The binder covered a patch of putative bacterial xanthine dehydrogenase subunit A where a helix near the amino terminus adjoined several strands and their loops. The surface mixed hydrophobic side chains with acidic ones.

Target sequence: MTETETHSDDNVLAQASAWADAGHKVALATVIETWGSAPRPVGSQLAIREDATFVGSVSGGCIEGDVVTRALDAIQSETPEVLEYGVADAMAWEVGLACGGKIRIYLEPLTVA

Starting minibinder, 73 residues: SPVIERKLKRFLDITRKNGFPEKVPDRLESLLKSGDFNAFKMLTYEVIKTMSEEDIIEAMPLATQLLIWYMNN

The predicted pose of the binder on its target:
């Protein structure tokens, strides 16, 4: 049985930190701005480990696969990225939000202080 | 830690450069040091709304690194 399937934002950051302390490479995605009926509020986080394990949510399932893919790239490049997802794109169902909103996500490879 | 102190100063300086009155960086520092991490995060997300993408890319990693350090120390 898993310890938890859903984490609060405090728990997501703590897990990301614990993974980094254990020597894993980690990326953290944070919803920094929303427009319309976004699935998750500003401050929602997703922590992604280099083996594609993740905890948390930025969209309730709509775009987490794409965010994980971009996170693995960010881990390798050590480069942060600002991402935007929205319904207005031609491929909105596959890469956008089902609820019709738009979100801006800050994605960063985690650096230990 | 000298590294953490420099990161904190830079993070707060970025908020000052973005036109927030001194109460805002003072509040950010107070929340972080008192361990009110939820309030620190929410205020951070509010202040970054007015920042350029360049400033967001600099400020957000600092905020994240500071949170992690203060959560563990």
């Amino acid at each position: 049985m898993t310890e938890t399937e859903t984490h609060s934002d405090d728990n997501v950051l703590a897990q990301a930190s614990a993974w980094a302390d254990a020597g894993h490479k980690v990326a953290l995605a944070t919803v920094i701005e929303t427009w319309g009926s976004a699935p998750r509020p500003v401050g929602s986080q997703l922590a992604i480990r280099e083996d594609a394990t993740f905890v948390g949510s930025v969209s309730g399932g709509c775009i987490e696969g794409d965010v994980v893919t971009r996170a693995l790239d960010a881990i390798q490049s050590e480069t942060p990225e600002v991402l935007e997802y929205g319904v207005a794109d031609a491929m909105a169902w596959e890469v956008g939000l089902a609820c019709g909103g738009k979100i801006r996500i800050y994605l960063e490879p985690l650096t230990v202080a | 830690s000298p590294v953490i102190e420099r990161k904190l100063k830079r993070f707060l300086d970025i908020t000052r450069k973005n036109g927030f009155p001194e109460k805002v960086p003072d509040r950010l520092e107070s929340l972080l040091k008192s361990g009110d991490f939820n309030a620190f995060k929410m205020l951070t997300y509010e202040v970054i709304k007015t920042m350029s993408e360049e400033d967001i890319i600099e400020a957000m990693p600092l905020a994240t690194q500071l949170l992690i350090w203060y959560m563990n120390n």

All structures and outcomes were computed, not measured by experiment.

On binder helix 3, Lys41 formed a salt bridge with target Asp10, Tyr45 covered target Thr30, Val42 and Gly43, and Ile48 met target Ile32. On helix 4, Ile56, Ile57, Met60 and Pro61 gathered around target Tyr106, and Thr64 hydrogen-bonded to target Glu108. Binder Leu67, Ile68 and Met71 lay against Leu13 of the target helix. Each design added replacements to the parent, meaning the best binder up to that point.

## Design 1: positions 56 and 71

Ile56Tyr/Met71Leu was compared with the parent, and its predicted binding was far worse. Ile56 had rested on target Ile32 and Tyr106, and Met71 on target Leu13 and Ala14. The variant could not be placed reliably, so crowding by tyrosine remained only a possibility.

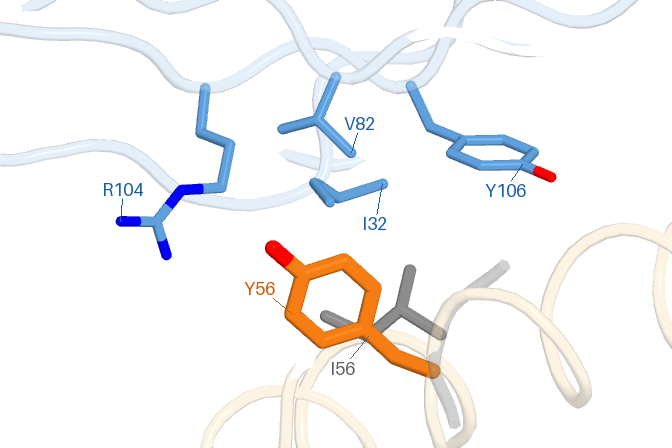
Ile56Tyr near target Ile32 and Tyr106, with the old side chain gray, the new one orange and target residues blue. The close-ups each come from a single predicted structure, whose polar contacts are dashed; a bond that most other predictions lack is treated as absent in the text.

## Design 2: positions 57 and 64

The computed binding outlook for Ile57His/Thr64Lys was strongly negative. Ile57 had made a backbone hydrogen bond with target Tyr106, and Thr64 had bonded to target Glu108. No dependable complex emerged. Despite its complementary charge, lysine may have been too long for threonine's place.

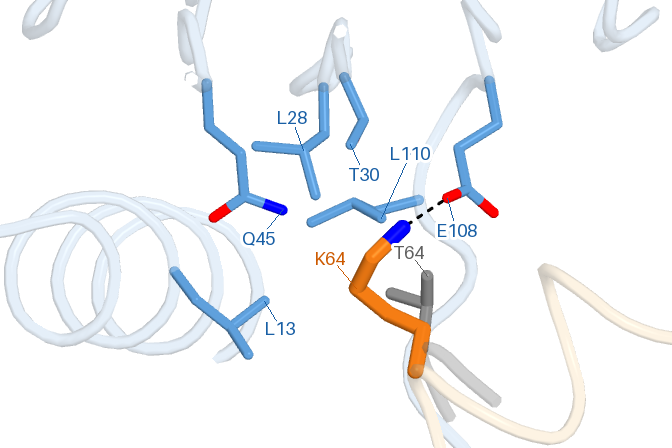
Thr64Lys among target Leu28, Glu108 and Leu110.

## Design 3: positions 67 and 72

Introducing Leu67Tyr/Asn72His sharply lowered predicted affinity. Leu67 had touched target Leu13, and Asn72 had hydrogen-bonded to target Ser17. The rings perhaps fitted poorly against the target helix, but their placement was uncertain.

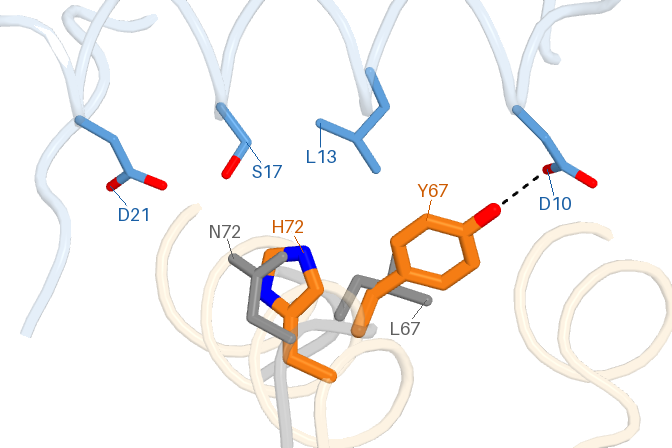
Leu67Tyr/Asn72His beside target Leu13 and Ser17.

## Design 4: positions 48 and 57

In silico, the affinity of Ile48Val/Ile57Arg was on par with the parent, which was retained. The shorter Val48 only grazed target Ile32, which binder Met60 now reached. Arg57 kept the backbone bond to target Tyr106 and added a hydrogen bond to the backbone of target Pro80. Gains and losses may have cancelled.

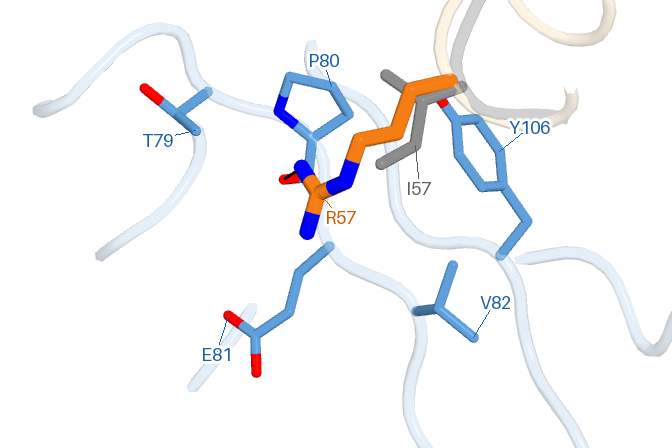
Ile57Arg with target Pro80 and Tyr106.

## Design 5: positions 48 and 68

The Ile48Gln/Ile68Leu replacements reduced modelled affinity. Gln48 still lay against target Ile32 and gained a hydrogen bond to its backbone, while Leu68 kept isoleucine's partners, target Leu13, Ser17 and Leu110. These contacts did not explain the decline.

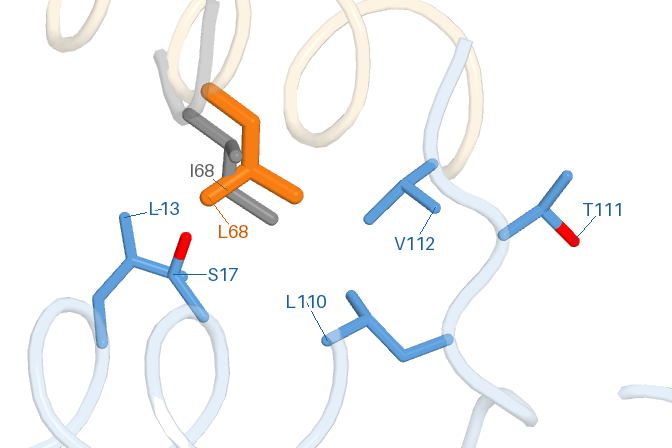
Ile68Leu with target Leu13, Ser17 and Leu110.

## Design 6: positions 23 and 49

Here Lys23Glu/Lys49His raised predicted binding and became the parent. Position 23, on helix 2, had no lasting target contact before or after. Lys49 had skimmed target Ile32, whereas His49 settled against target Glu33. That contact plausibly helped, although the altered charge could also have mattered.

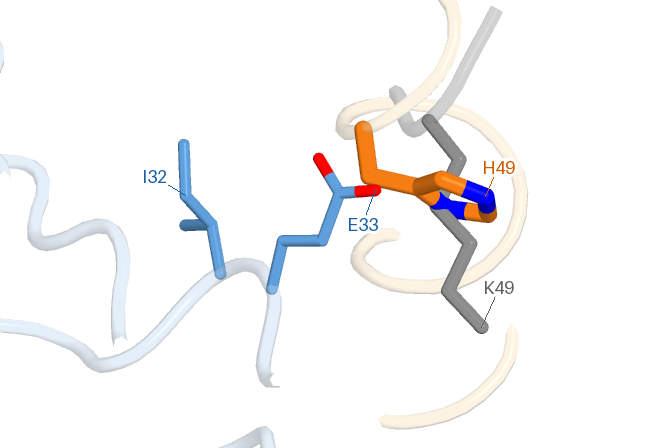
Lys49His beside target Ile32 and Glu33.

## Design 7: positions 38 and 56

Against the new parent, Asn38Asp/Ile56Thr was predicted to bind far worse. Asn38 had brushed target Asp10, so aspartate brought two negative charges together. Thr56 gave up most of isoleucine's packing on target Ile32 and Tyr106, and binder Ile48 also lost target Ile32. Repulsion, looser packing or both could have been responsible.

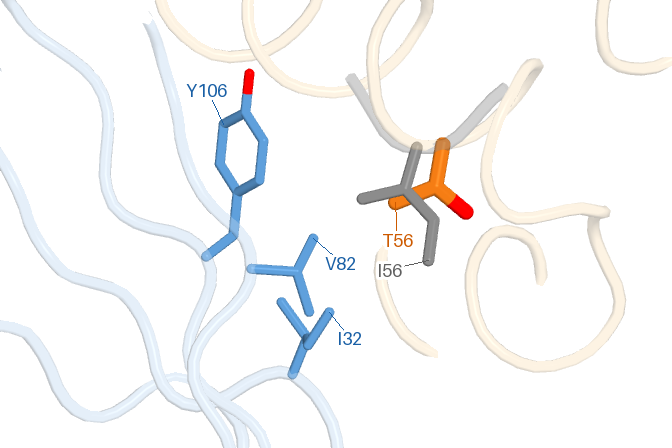
Ile56Thr near target Ile32, Val82 and Tyr106.

## Design 8: positions 57 and 65

For Ile57Glu/Gln65Leu, the modelled binding outlook was much poorer. Ile57 had lightly touched target Pro80, Val82 and Tyr106, but Glu57 brushed only the last. Leucine could not keep glutamine's hydrogen bond to target Thr111. Binder Glu53 and Ile56 also lost their packing on target Val82 and Ile32, respectively, suggesting that helix 4 had loosened.

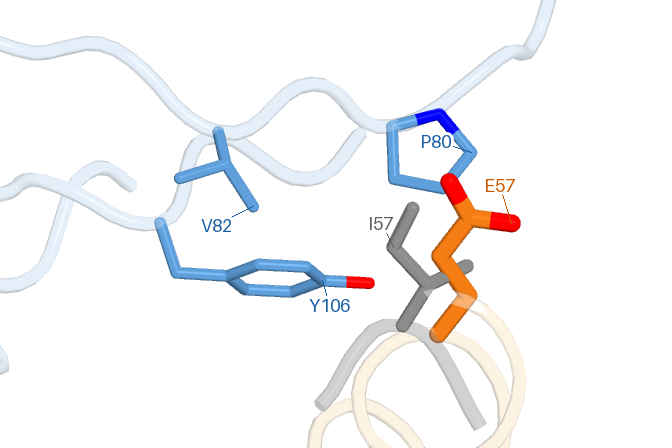
Ile57Glu with target Pro80, Val82 and Tyr106.

## Design 9: positions 45 and 49

Introducing Tyr45Ile/His49Pro lowered expected affinity. Ile45 kept target Val42 but traded target Thr30 and Gly43 for Ile32, and Pro49 stayed against target Glu33. Binder Lys41 switched its salt bridge from target Asp10 to Asp9 and bonded to the backbone of target Gly43. Losing the broad ring, or putting proline in a helix, may have been costly.

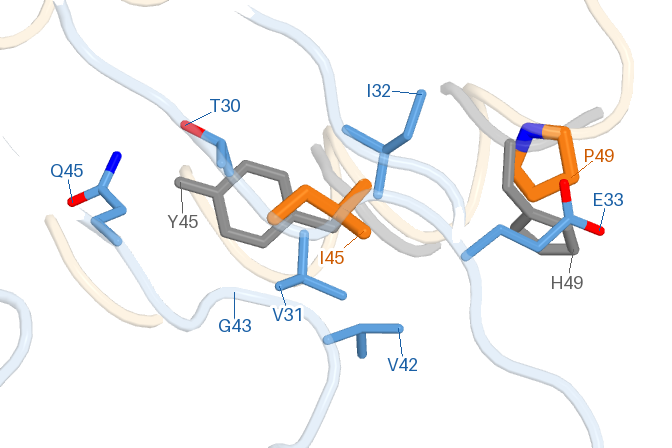
Tyr45Ile/His49Pro with target Thr30, Ile32, Glu33 and Val42.

## Design 10: positions 56 and 61

The computed affinity of Ile56Ala/Pro61Arg fell far below the parent's. Alanine reached neither target Ile32 nor Tyr106, and Arg61 exchanged proline's packing for glancing contact with target Tyr106 and Glu108. Binder Ile57 closed onto target Tyr106, apparently without making up the loss.

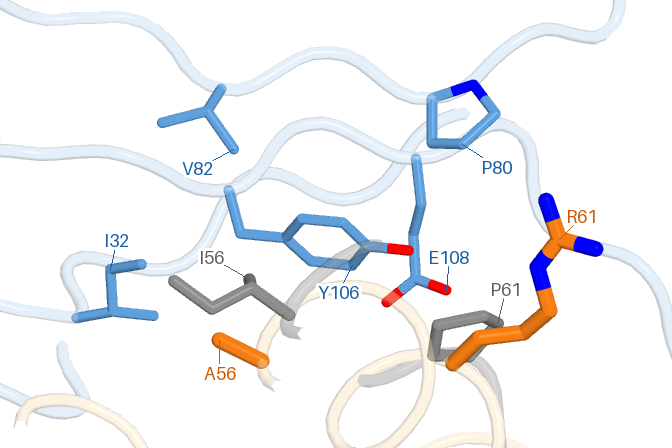
Ile56Ala/Pro61Arg near target Ile32, Tyr106 and Glu108.

## Design 11: positions 41 and 68

The Lys41Ile/Ile68Val replacements greatly reduced predicted affinity. They removed the charge that had paired with target Asp10 and shortened a side chain that had covered target Leu13, Ser17 and Leu110. Either could have mattered, but the model offered no trustworthy arrangement to inspect.

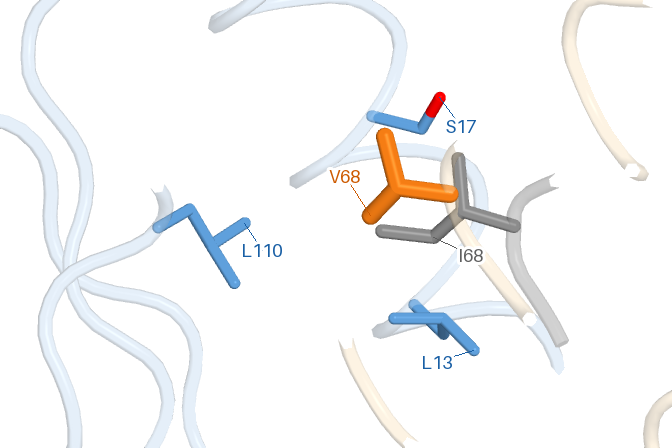
Ile68Val beside target Leu13, Ser17 and Leu110.

## Design 12: positions 64 and 72

Here Thr64Phe/Asn72Tyr steeply lowered modelled binding. Phenylalanine lacked the hydroxyl that had bonded to target Glu108, while Asn72 had only skimmed target Ser17 and Asp21 in this parent. The new contacts were unresolved, but bulk at position 64 was a suspect, as in design 2.

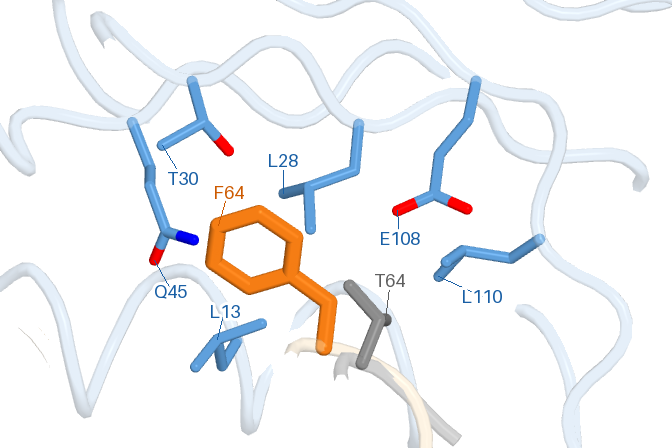
Thr64Phe among target Leu28, Glu108 and Leu110.

## Design 13: positions 48 and 49

Ile48Val/His49Arg was assessed against the parent, and its predicted binding was about equivalent, so the parent stayed. Valine again loosened contact with target Ile32, and arginine took over histidine's packing on target Glu33. No salt bridge appeared despite the opposite charges.

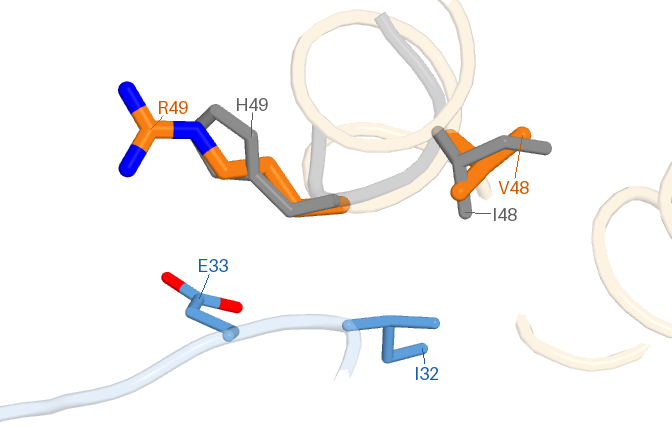
Ile48Val/His49Arg with target Ile32 and Glu33.

## Design 14: positions 56 and 61

The computed binding outlook for Ile56Thr/Pro61Gln was positive, and it became the parent. Both positions gave up firm packing around target Tyr106 for light contacts. However, binder Ile57 now rested on target Pro80 and Tyr106, and binder His49 hydrogen-bonded to the backbone of target Ile32. Removing proline may have let helix 4 seat better. Design 7 had put Ile56Thr on the same parent, so the accompanying replacements separated the two outcomes.

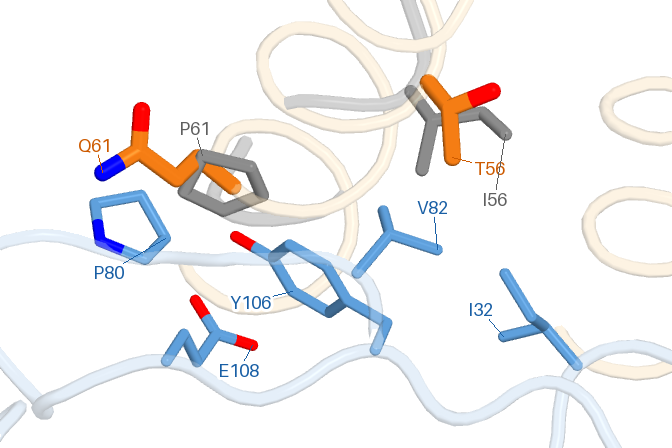
Ile56Thr/Pro61Gln near target Ile32, Pro80 and Tyr106.

## Design 15: positions 60 and 65

Introducing Met60Trp/Gln65Met cut predicted affinity severely. Met60 had spanned target Ile32 and Tyr106, whereas Gln65 had scarcely reached target Thr111. The variant found no convincing position on the target, perhaps because rigid tryptophan could not fit where flexible methionine had.

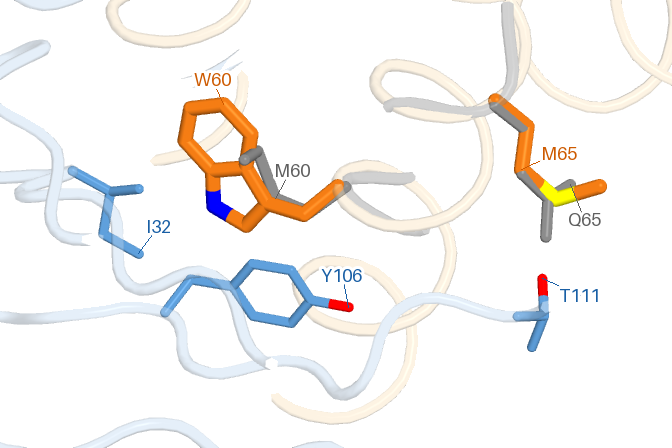
Met60Trp/Gln65Met laid onto the parent's pose, with target Ile32, Tyr106 and Thr111.

## Design 16: positions 11 and 49

In silico, the affinity of Phe11His/His49Lys improved over the parent, and both replacements were carried forward. Position 11, on helix 1, made no persistent target contact in either form. The restored Lys49 kept target Glu33 but lost the bond to the backbone of target Ile32, while binder Tyr45 spread onto that isoleucine. This packing may have helped, but neither replacement was tested alone.

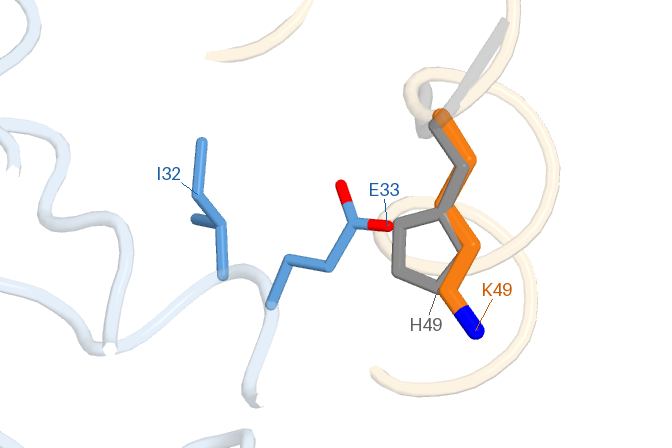
His49Lys beside target Ile32 and Glu33.

## Design 17: positions 60 and 68

The Met60Trp/Ile68Tyr replacements heavily reduced expected affinity. Met60 had covered target Thr30, Ile32 and Tyr106, and Ile68 had met target Leu13 and Ser17. As with the earlier tryptophan, no reliable complex resulted, consistent with overfilling one or both sites.

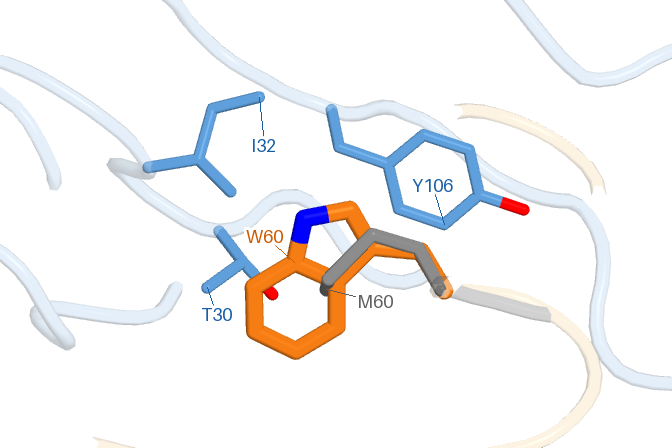
Met60Trp laid onto the parent's pose, with target Thr30, Ile32 and Tyr106.

## Design 18: positions 45 and 60

Here Tyr45Thr/Met60Val lowered computed binding. Of their predecessors' broad contacts, Thr45 kept only target Val42 and Val60 only target Thr30. Binder Lys41, Ile48 and Lys49 lost target Asp10, Ile32 and Glu33, respectively. Binder Lys41 instead engaged target Gly43 and Gln45, and binder Glu53 formed a salt bridge with target Arg104, seemingly too little to offset the lost packing.

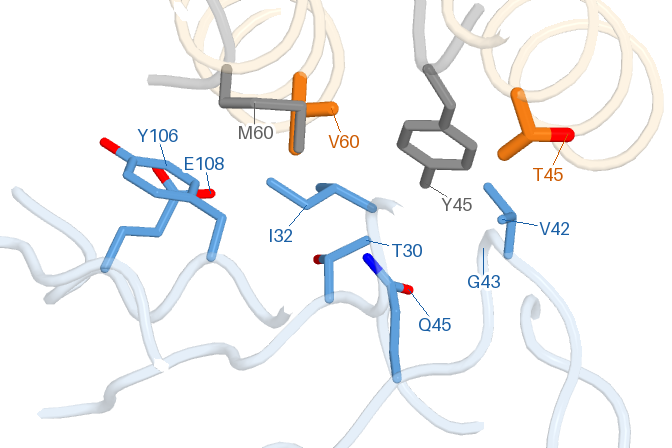
Tyr45Thr/Met60Val with target Thr30, Ile32, Val42 and Tyr106.

## What the predictions favored

Design 16 was the best overall, with a confidently modelled interface and far better predicted binding than the start. It carried Phe11His/Lys23Glu/Ile56Thr/Pro61Gln, position 49 having returned to lysine. None of these four residues packed firmly on the target, suggesting that the benefit was indirect.

Final sequence: SPVIERKLKRHLDITRKNGFPEEVPDRLESLLKSGDFNAFKMLTYEVIKTMSEEDTIEAMQLATQLLIWYMNN

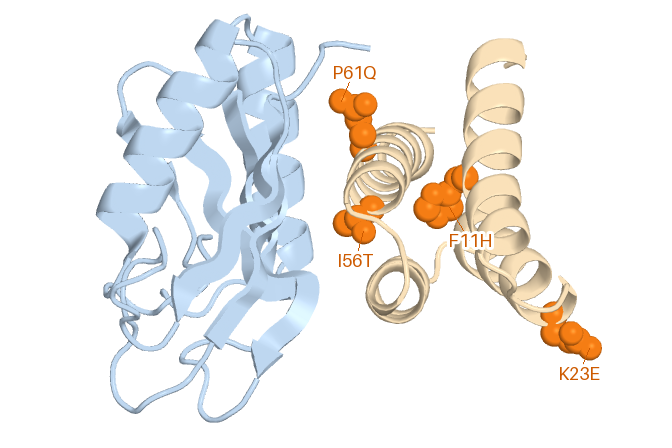
The final complex, with the target pale blue, the binder pale orange and side chains that differ from the start as orange spheres.

The predictions favored broad hydrophobic coverage of target Thr30, Ile32 and Tyr106, supplied by an aromatic Tyr45, aliphatic Ile48 and Ile57, and a long, flexible Met60 on the binder. Nonpolar binder Leu67, Ile68 and Met71 covered target Leu13, while binder Lys49 and Glu53 leaned on target Glu33 and Val82. The favored polar partners were a positive Lys41 for target Asp10 and a small, hydroxyl-bearing Thr64 for target Glu108. Binder position 49 accepted lysine, histidine or arginine, and threonine at 56 was favored in combination with glutamine at 61.

Because replacements came in pairs, the cautions remained inferences. The predictions argued against bulky side chains at binder positions 60, 64, 67 and 68, against shrinking 45 or 60, and against removing the charge at 41. They also disfavored acidic residues at binder position 57 and at 38, beside target Asp10.